# Mutations in a minibinder against a *Rhodopirellula sallentina* protein

The target is an integron gene cassette protein from *Rhodopirellula sallentina*.

Target sequence: MGFEIFAMSDDAAALPTREEFLTPFGDAIKSDADGWMQLDFGGIPNSCDVSYSVDDSGFVRGFTVFRPVTSPLLWAAIFALIRDYQFFVMWPGDCAPVVGDSGTPLPQGLADDFGDAIVAQSENDLPRLIKES

Starting binder: RILRLIRYYASYFPDITDEDIREAFARHKEENTEDLSDAEQAKEIVSILARIRAAKRNGDPRYLYGSMTKEEYFAEVFGDFDPDDPDYLSALFQ

Folding the sequences together gives this model.
Amino acid sequence: MGFEIFAMSDDAAALPTREEFLTPFGDAIKSDADGWMQLDFGGIPNSCDVSYSVDDSGFVRGFTVFRPVTSPLLWAAIFALIRDYQFFVMWPGDCAPVVGDSGTPLPQGLADDFGDAIVAQSENDLPRLIKES
Amino acid sequence: RILRLIRYYASYFPDITDEDIREAFARHKEENTEDLSDAEQAKEIVSILARIRAAKRNGDPRYLYGSMTKEEYFAEVFGDFDPDDPDYLSALFQ
């Protein structure tokens, strides 16, 4: 079926609104059916899907990227979100979560296993860290 | 214990229902045959919840089928992708 990247935020003061969440994806947004978003960065194989939910206050606390593609525009969007809104990012495997800022909160179970998250310094750090983990 | 952890990670996705949580618990029991670290358990739970949400949203139970490993993903999707290639990075300057 696919590979997924998971992003979540525990920093209630930093959460994006739906509109703020969508902004970094820009013109890549092909459709958004109530939180199932299709992204197109230049046709297949540069298309992927993002799932997210909006809470009762209008904020996005988490999203999932299904079958992420190599387009640098995808990774620039994800990096902007983790930097601006304190998301931590994780993926399958025995590897530390990635954050955009060292102050990003982690759930206790993740913190207990890894201690410190890895801080991404640029948008291309994200695919590199996934590949090298 | 496990149910509490499932409810915790489900809280990131307000569209998840109590029925979805029960399904996630059942799938966790069925798929989990070895002791997992806390982080591995968290990743498995979030993956299960994401698959349930995807199956519901798309009306397609095939979304419940398991995820690829990182190695499978890179072989199938990325091949010899080099995220440090200057030509790759040039697209960020548009």
């Amino acid at each position: 079926m696919g590979f997924e990247i998971f992003a979540m935020s525990d920093d209630a003061a930093a959460l994006p609104t739906r509109e703020e969440f969508l902004t970094p994806f820009g013109d890549a947004i092909k459709s958004d059916a109530d939180g199932w978003m299709q992204l197109d960065f230049g046709g297949i194989p540069n298309s992927c899907d993002v799932s997210y939910s909006v809470d009762d206050s209008g904020f996005v606390r988490g999203f999932t990227v299904f079958r992420p593609v190599t387009s640098p525009l995808l990774w620039a969007a994800i990096f902007a979100l983790i930097r601006d809104y304190q998301f931590f990012v994780m993926w399958p495997g025995d590897c530390a979560p990635v954050v955009g800022d060292s102050g990003t909160p982690l759930p206790q179970g993740l913190a207990d296993d890894f201690g410190d998250a890895i801080v991404a310094q640029s948008e291309n750090d994200l695919p590199r860290l996934i590949k090298e983990s | 214990r496990i149910l509490r952890l499932i409810r915790y990670y489900a809280s990131y996705f307000p569209d998840i229902t109590d029925e979805d949580i029960r399904e996630a618990f059942a799938r966790h029991k069925e798929e989990n045959t070895e002791d997992l670290s806390d982080a591995e358990q968290a990743k498995e739970i979030v993956s299960i919840l994401a698959r349930i949400r995807a199956a519901k949203r798309n009306g397609d139970p095939r979304y419940l089928y398991g995820s690829m490993t990182k190695e499978e993903y890179f072989a199938e999707v990325f091949g010899d992708f080099d995220p440090d290639d200057p030509d790759y990075l040039s697209a960020l300057f548009q």

All structures and binding changes here come from a model's prediction of each variant's interface, and none is measured.

## Round 1

The binder receives N58->D and F78->L. N58 rests against target W36, and F78 against target V69 and T70. Computed binding goes down, so the starting design remains the incumbent. D58 has no stable partner and L78 keeps only T70. Either the charge beside an aromatic ring or the smaller hydrophobic side chain could be responsible.

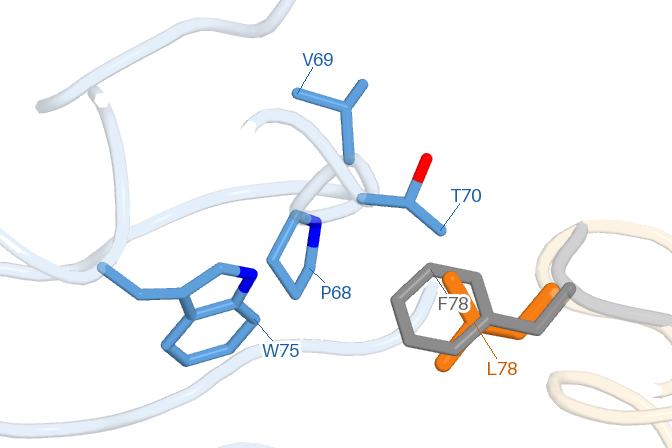
F78->L near target V69 and T70, with the old side chain gray, the new one orange and target residues blue. Each close-up shows one of several predicted models, with close polar atoms joined by dashes; the text counts only contacts that most of the models share.

## Round 2

R57->Y replaces an arginine that hydrogen-bonds to the target backbone at A33 and D34 and lies along D34 to W36. S67->T alters a serine bonded to target E4. The variant underperforms in silico. Y57 only grazes D34 and W36, and T67 only target M1, so lost hydrogen bonds at either site may explain it.

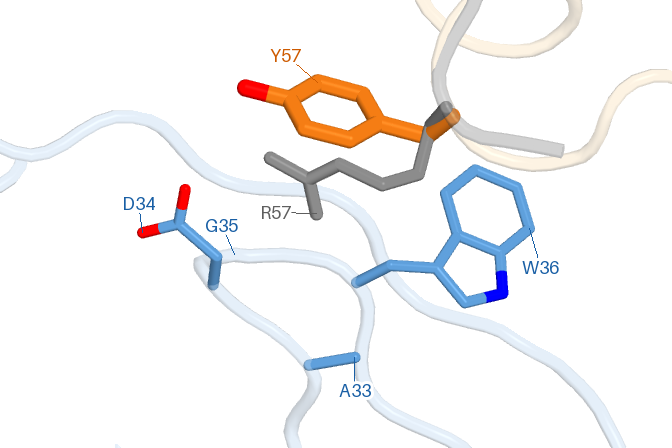
R57->Y beside target A33 to W36.

## Round 3

Y9->G removes a helix 1 ring touching target P107, while M68->I changes a loop residue whose backbone pairs with target G2. The result is a predicted loss. G9 scarcely reaches target M8, and I68 touches G2 without the backbone bond. Glycine may also destabilize the helix.

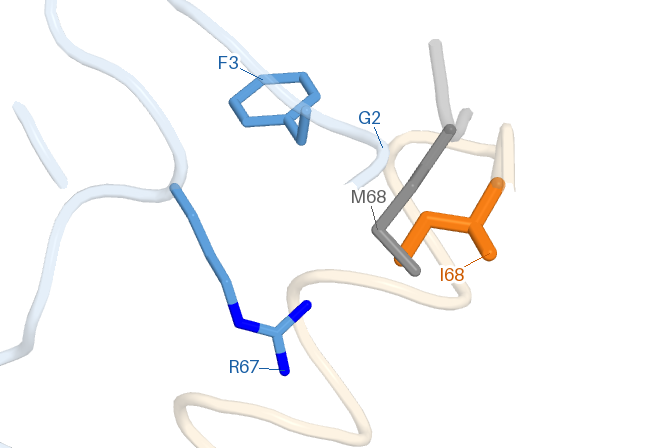
M68->I near target G2, F3 and R67.

## Round 4

R57->H and M68->Q revisit the residues bonded to the target backbone at A33 and D34, and at G2, respectively. Computed binding is essentially unchanged, and the incumbent stays. H57 hydrogen-bonds to target W36, while Q68 keeps the G2 pairing and adds a bond to target R67. These may offset the arginine's lost contacts.

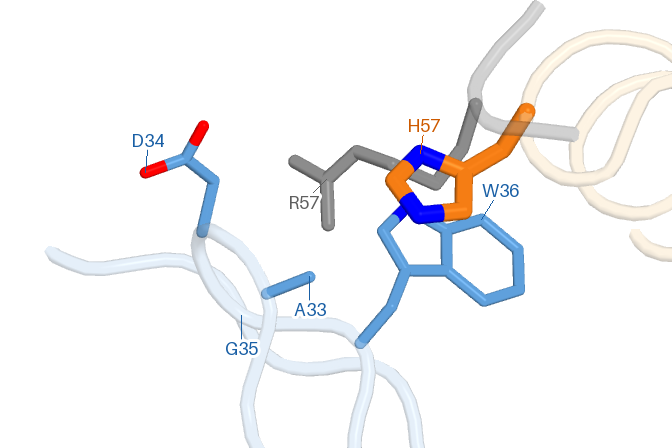
R57->H beside target A33 to W36.

## Round 5

K70->H changes a helix 4 lysine that contacts target F3, I130 and S133. G79->P changes a loop residue with no lasting target contact. The variant is predicted to bind more tightly and becomes the incumbent. H70 keeps the same partners, and P79 makes none. Elsewhere, binder R51 gains a salt bridge to target E4, and binder R62 pairs with the backbone of target G2. A stiffer loop or a better-seated ring could underlie this.

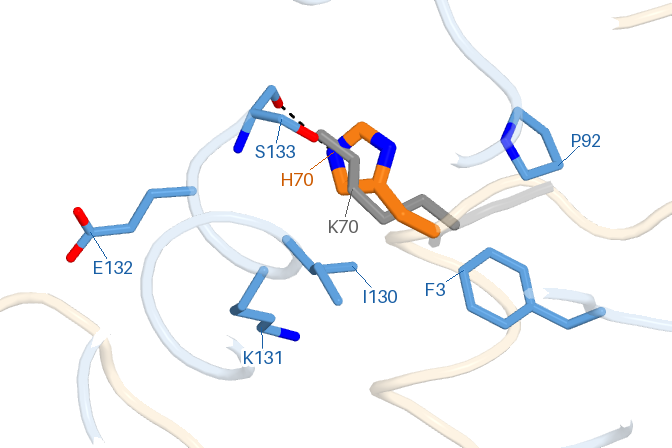
K70->H among target F3, I130 and S133.

## Round 6

R57->E reverses a charge that now bonds to the backbone of target D34 and touches W36. A75->S lies in helix 4, without target contact. Computed binding falls. E57 retains only W36 and S75 gains nothing. Glutamate cannot donate the backbone hydrogen bond and may be repelled by D34.

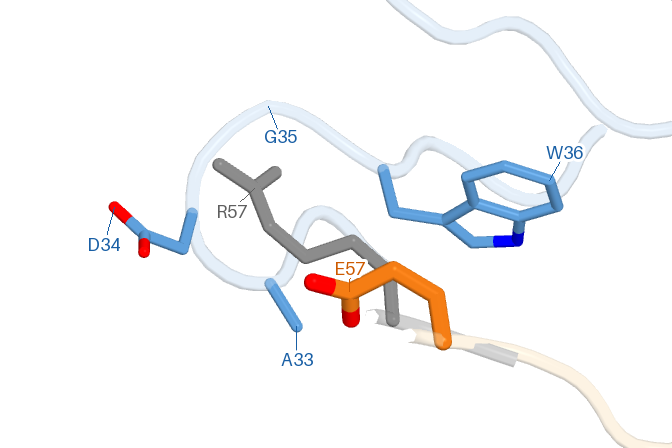
R57->E near target D34 and W36.

## Round 7

R51->D alters the salt-bridge partner of target E4. Y73->F removes the hydroxyl from a tyrosine that sits against target F3, R67 and P68 and bonds to the backbone of the latter two. The predicted loss is large, and the model cannot place the binder reliably. Repulsion from E4 and the missing hydroxyl are both plausible causes.

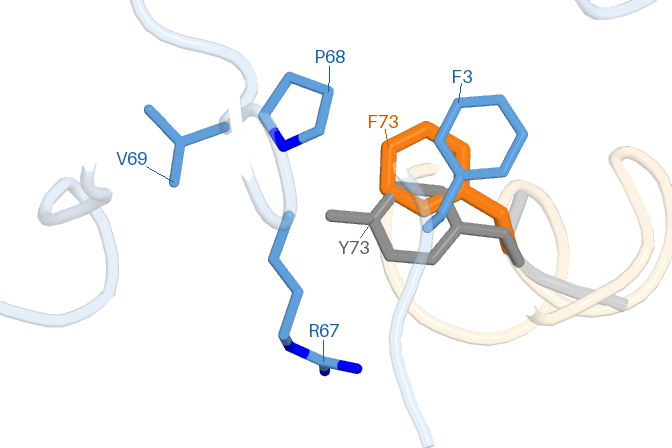
Y73->F near target F3, R67 and P68.

## Round 8

I2->P and F93->N lie near the binder's two ends, and neither old residue holds a target contact. The pair outperforms in silico and is carried forward. Neither new residue engages the target, although binder L92 now reaches target N124. The contacts do not clearly explain the gain.

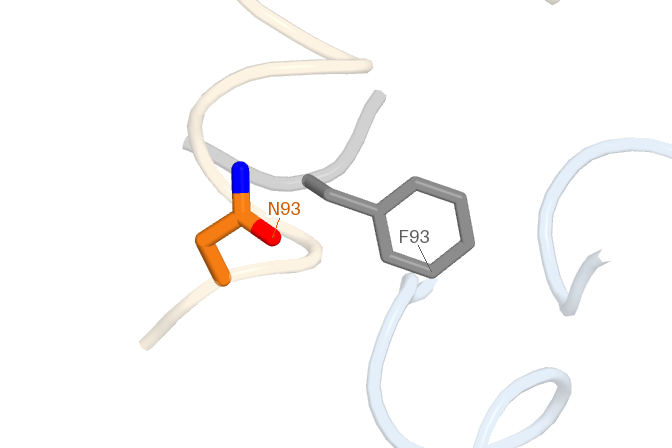
F93->N, with the old binder laid onto the new pose and no target residue close enough to draw.

## Round 9

D15->N changes a loop residue hydrogen-bonded to target S53, and Y73->R replaces the tyrosine against target F3, R67 and P68. Computed binding drops sharply. N15 merely brushes target D34, and R73 keeps only F3. Both sites lose their hydrogen bonds, and arginine probably sits poorly beside the positive R67.

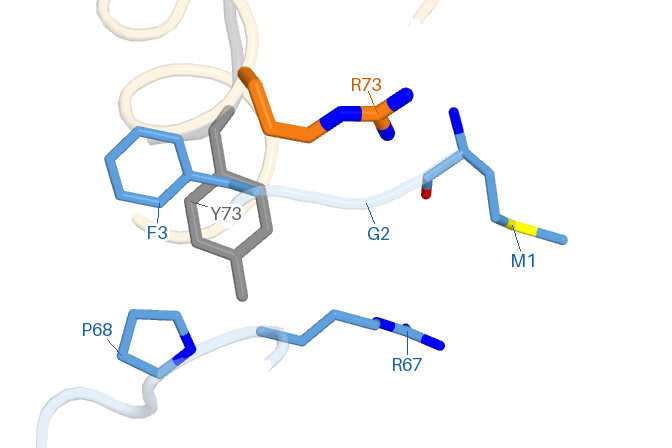
Y73->R near target F3, R67 and P68.

## Round 10

R51->T and R53->L remove helix 3 arginines, the first paired with target E4 and the second hydrogen-bonded to target S51, Y52 and S53. Predicted binding holds level, and the incumbent is kept. T51 has no stable contact, while L53 leans on target W36. Both arginines appear dispensable, though new packing may compensate for them.

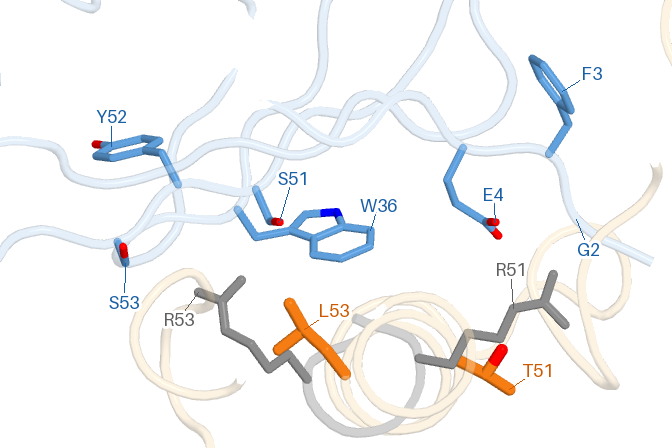
R51->T and R53->L near target E4, W36 and S51 to S53.

## Round 11

Y73->N and F74->I replace adjacent helix 4 rings, which contact target F3, R67 and P68, and target K131, respectively. The variant is predicted to bind more weakly. I74 reaches F3, I130 and K131, but N73 keeps only F3. Asparagine is probably too short to make the tyrosine's backbone bonds.

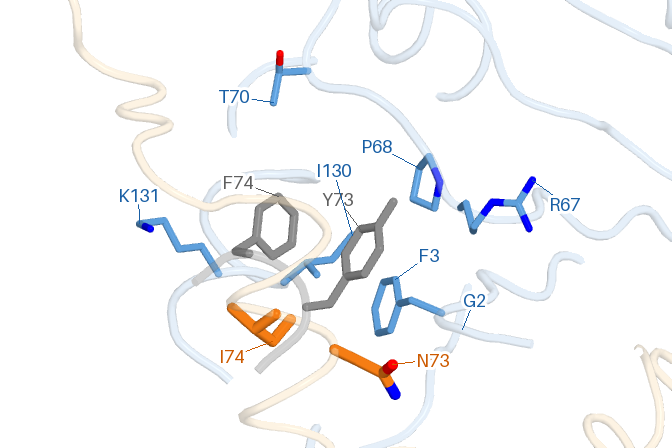
Y73->N and F74->I near target F3, R67, P68, I130 and K131.

## Round 12

H70->Y enlarges a ring that touches target F3, I130 and K131 and hydrogen-bonds to S133. F74->G strips away another contact with K131. The pair underperforms badly in silico. Y70 loses S133, and G74 holds nothing. Glycine likely leaves a cavity and loosens helix 4, though the tyrosine may share the cost.

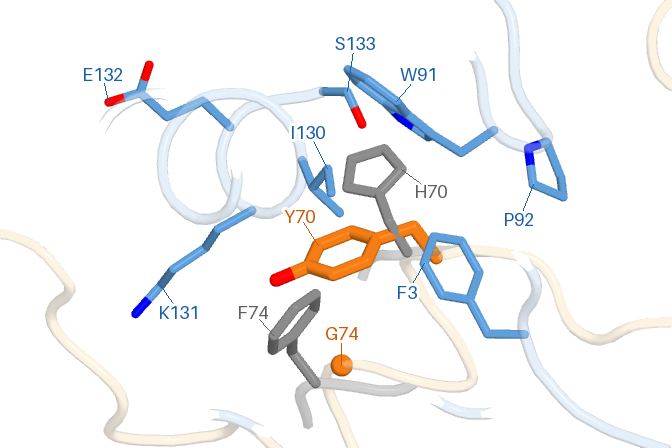
H70->Y and F74->G near target F3 and I130 to S133.

## Round 13

D38->P replaces a helix 3 aspartate that touches target G109, sits near the acidic D112 and D113, and bonds to D113 through its backbone. E71->R changes a residue that just grazes target S133. Computed binding barely moves, so neither is adopted. P38 keeps only G109, and R71 bonds to the S133 backbone. Relief of repulsion may be balanced by proline's lost backbone bond.

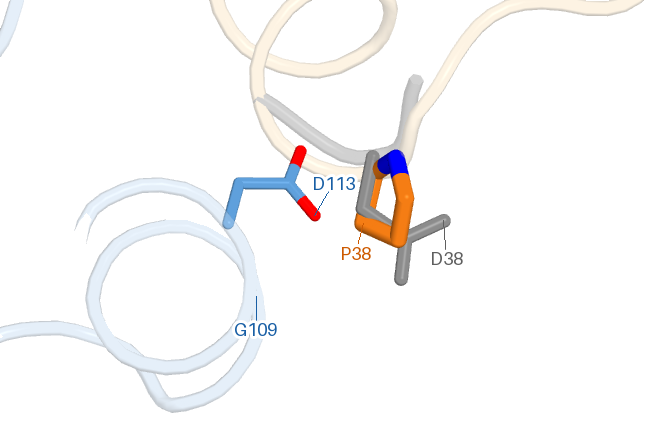
D38->P beside target G109 and D113.

## Round 14

D15->G removes the side chain bonded to target S53, and S47->D changes a helix 3 serine lying against target F6. A large predicted loss follows, with no dependable binding mode. Aspartate would put a charge against F6 and near target E4, which is likely unfavorable. D15 may matter too, since both variants that replace it fare poorly.

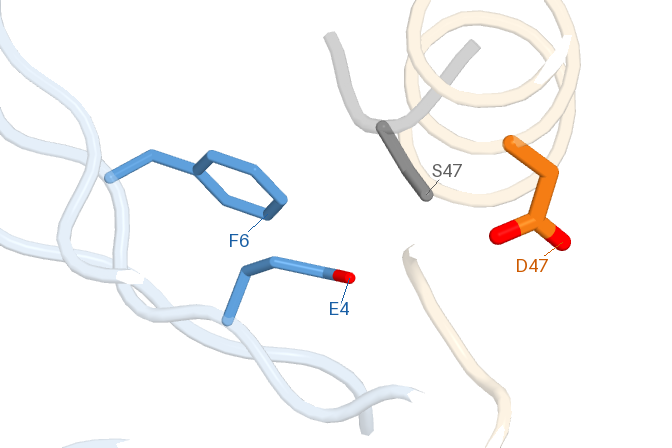
S47->D near target E4 and F6, with the variant laid onto the earlier design's pose.

## Round 15

Y12->V shrinks a helix 1 residue that touches target M8, D10 and R61 and hydrogen-bonds to D10. A39->S changes an alanine that contacts target D113 and F114. Computed binding goes up, giving a new incumbent with a shifted pose. V12 meets target M8, R61 and G62 and bonds through its backbone to S53, while S39 keeps F114. Binder R4 gains a salt bridge to D113, and binder L5 reaches target M90. The smaller valine may let helix 1 settle closer, though its effect is not isolated.

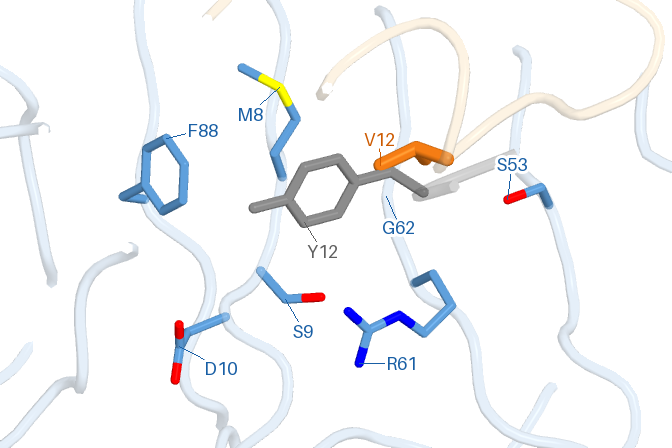
Y12->V among target M8, D10, S53, R61 and G62.

## Round 16

V46->A trims a helix 3 contact with target F6, and Y88->W enlarges a helix 5 ring that hardly touches target N124. The variant is predicted to bind far more weakly. A46 still meets F6, and W88 reaches target P127. However, binder K43 loses F6 and binder L5 loses target M90, suggesting a looser hydrophobic patch.

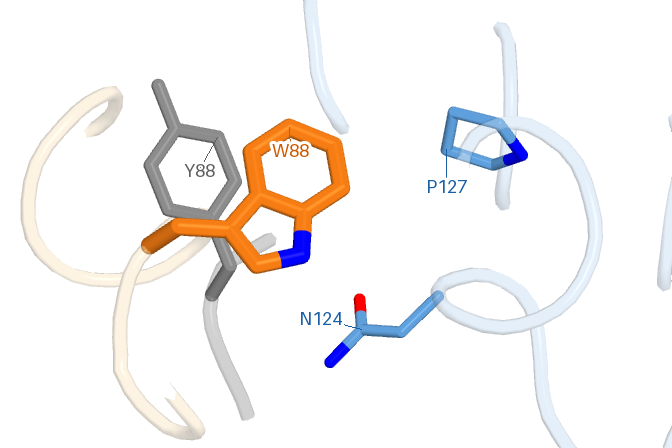
Y88->W near target N124 and P127.

## Round 17

V46->A, against target F6, is now combined with R57->H, which removes the arginine bonded to the target backbone at A33 and D34. This underperforms in silico. H57 only rests on target W36, and A46 keeps F6 while binder K43 again loses it. Histidine was tolerated in round 4, so suspicion falls on the alanine, although the background differs.

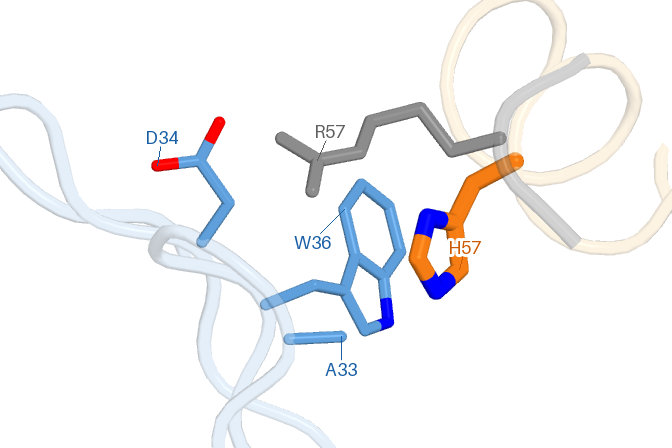
R57->H near target A33, D34 and W36.

## Round 18

R22->E changes a helix 2 residue with no stable target contact. F74->V shrinks a ring that now spans target P127, I130 and K131. Computed binding goes down. E22 gains no partner and V74 keeps only K131, so reduced coverage of that target helix is the likelier cause.

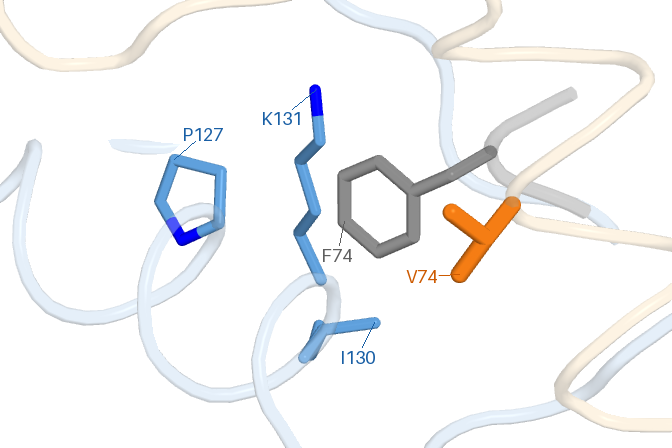
F74->V near target P127, I130 and K131.

## What the predictions favor

The best design is the round 15 variant, which carries I2->P, Y12->V, A39->S, K70->H, G79->P and F93->N. It far outperforms the start in silico, and its interface is modelled with confidence.

Final binder: RPLRLIRYYASVFPDITDEDIREAFARHKEENTEDLSDSEQAKEIVSILARIRAAKRNGDPRYLYGSMTHEEYFAEVFPDFDPDDPDYLSALNQ

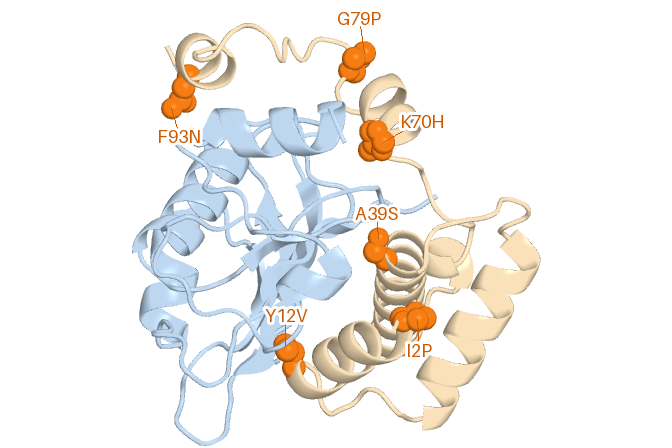
The final complex, with the target pale blue, the binder pale orange and side chains that differ from the start as orange spheres.

Because mutations come in pairs, each preference is an inference. Along the target's strands, the predictions favor a compact hydrophobic residue at binder position 12, against target M8, R61 and G62, and valine over alanine at 46, against target F6. Binder K43 reaches backbone carbonyls at target G93 and C95, and binder R4 pairs with target D113. Arginine suits position 57 by bonding to the target backbone at A33 and D34, with histidine tolerated in one setting.

On helix 4, the predictions favor histidine at 70 beside target F3 and S133, tyrosine at 73 to bond with the backbone of target P68, and phenylalanine at 74 across target P127, I130 and K131. Binder F78, F81 and L89 extend this nonpolar surface.

Changes to avoid include acidic residues at binder positions 47, 51 and 57, near target E4 or D34, smaller side chains at 46 and 74, and any loss of Y73. Keeping binder D15 is also prudent, although it has no steady target contact in the final pose.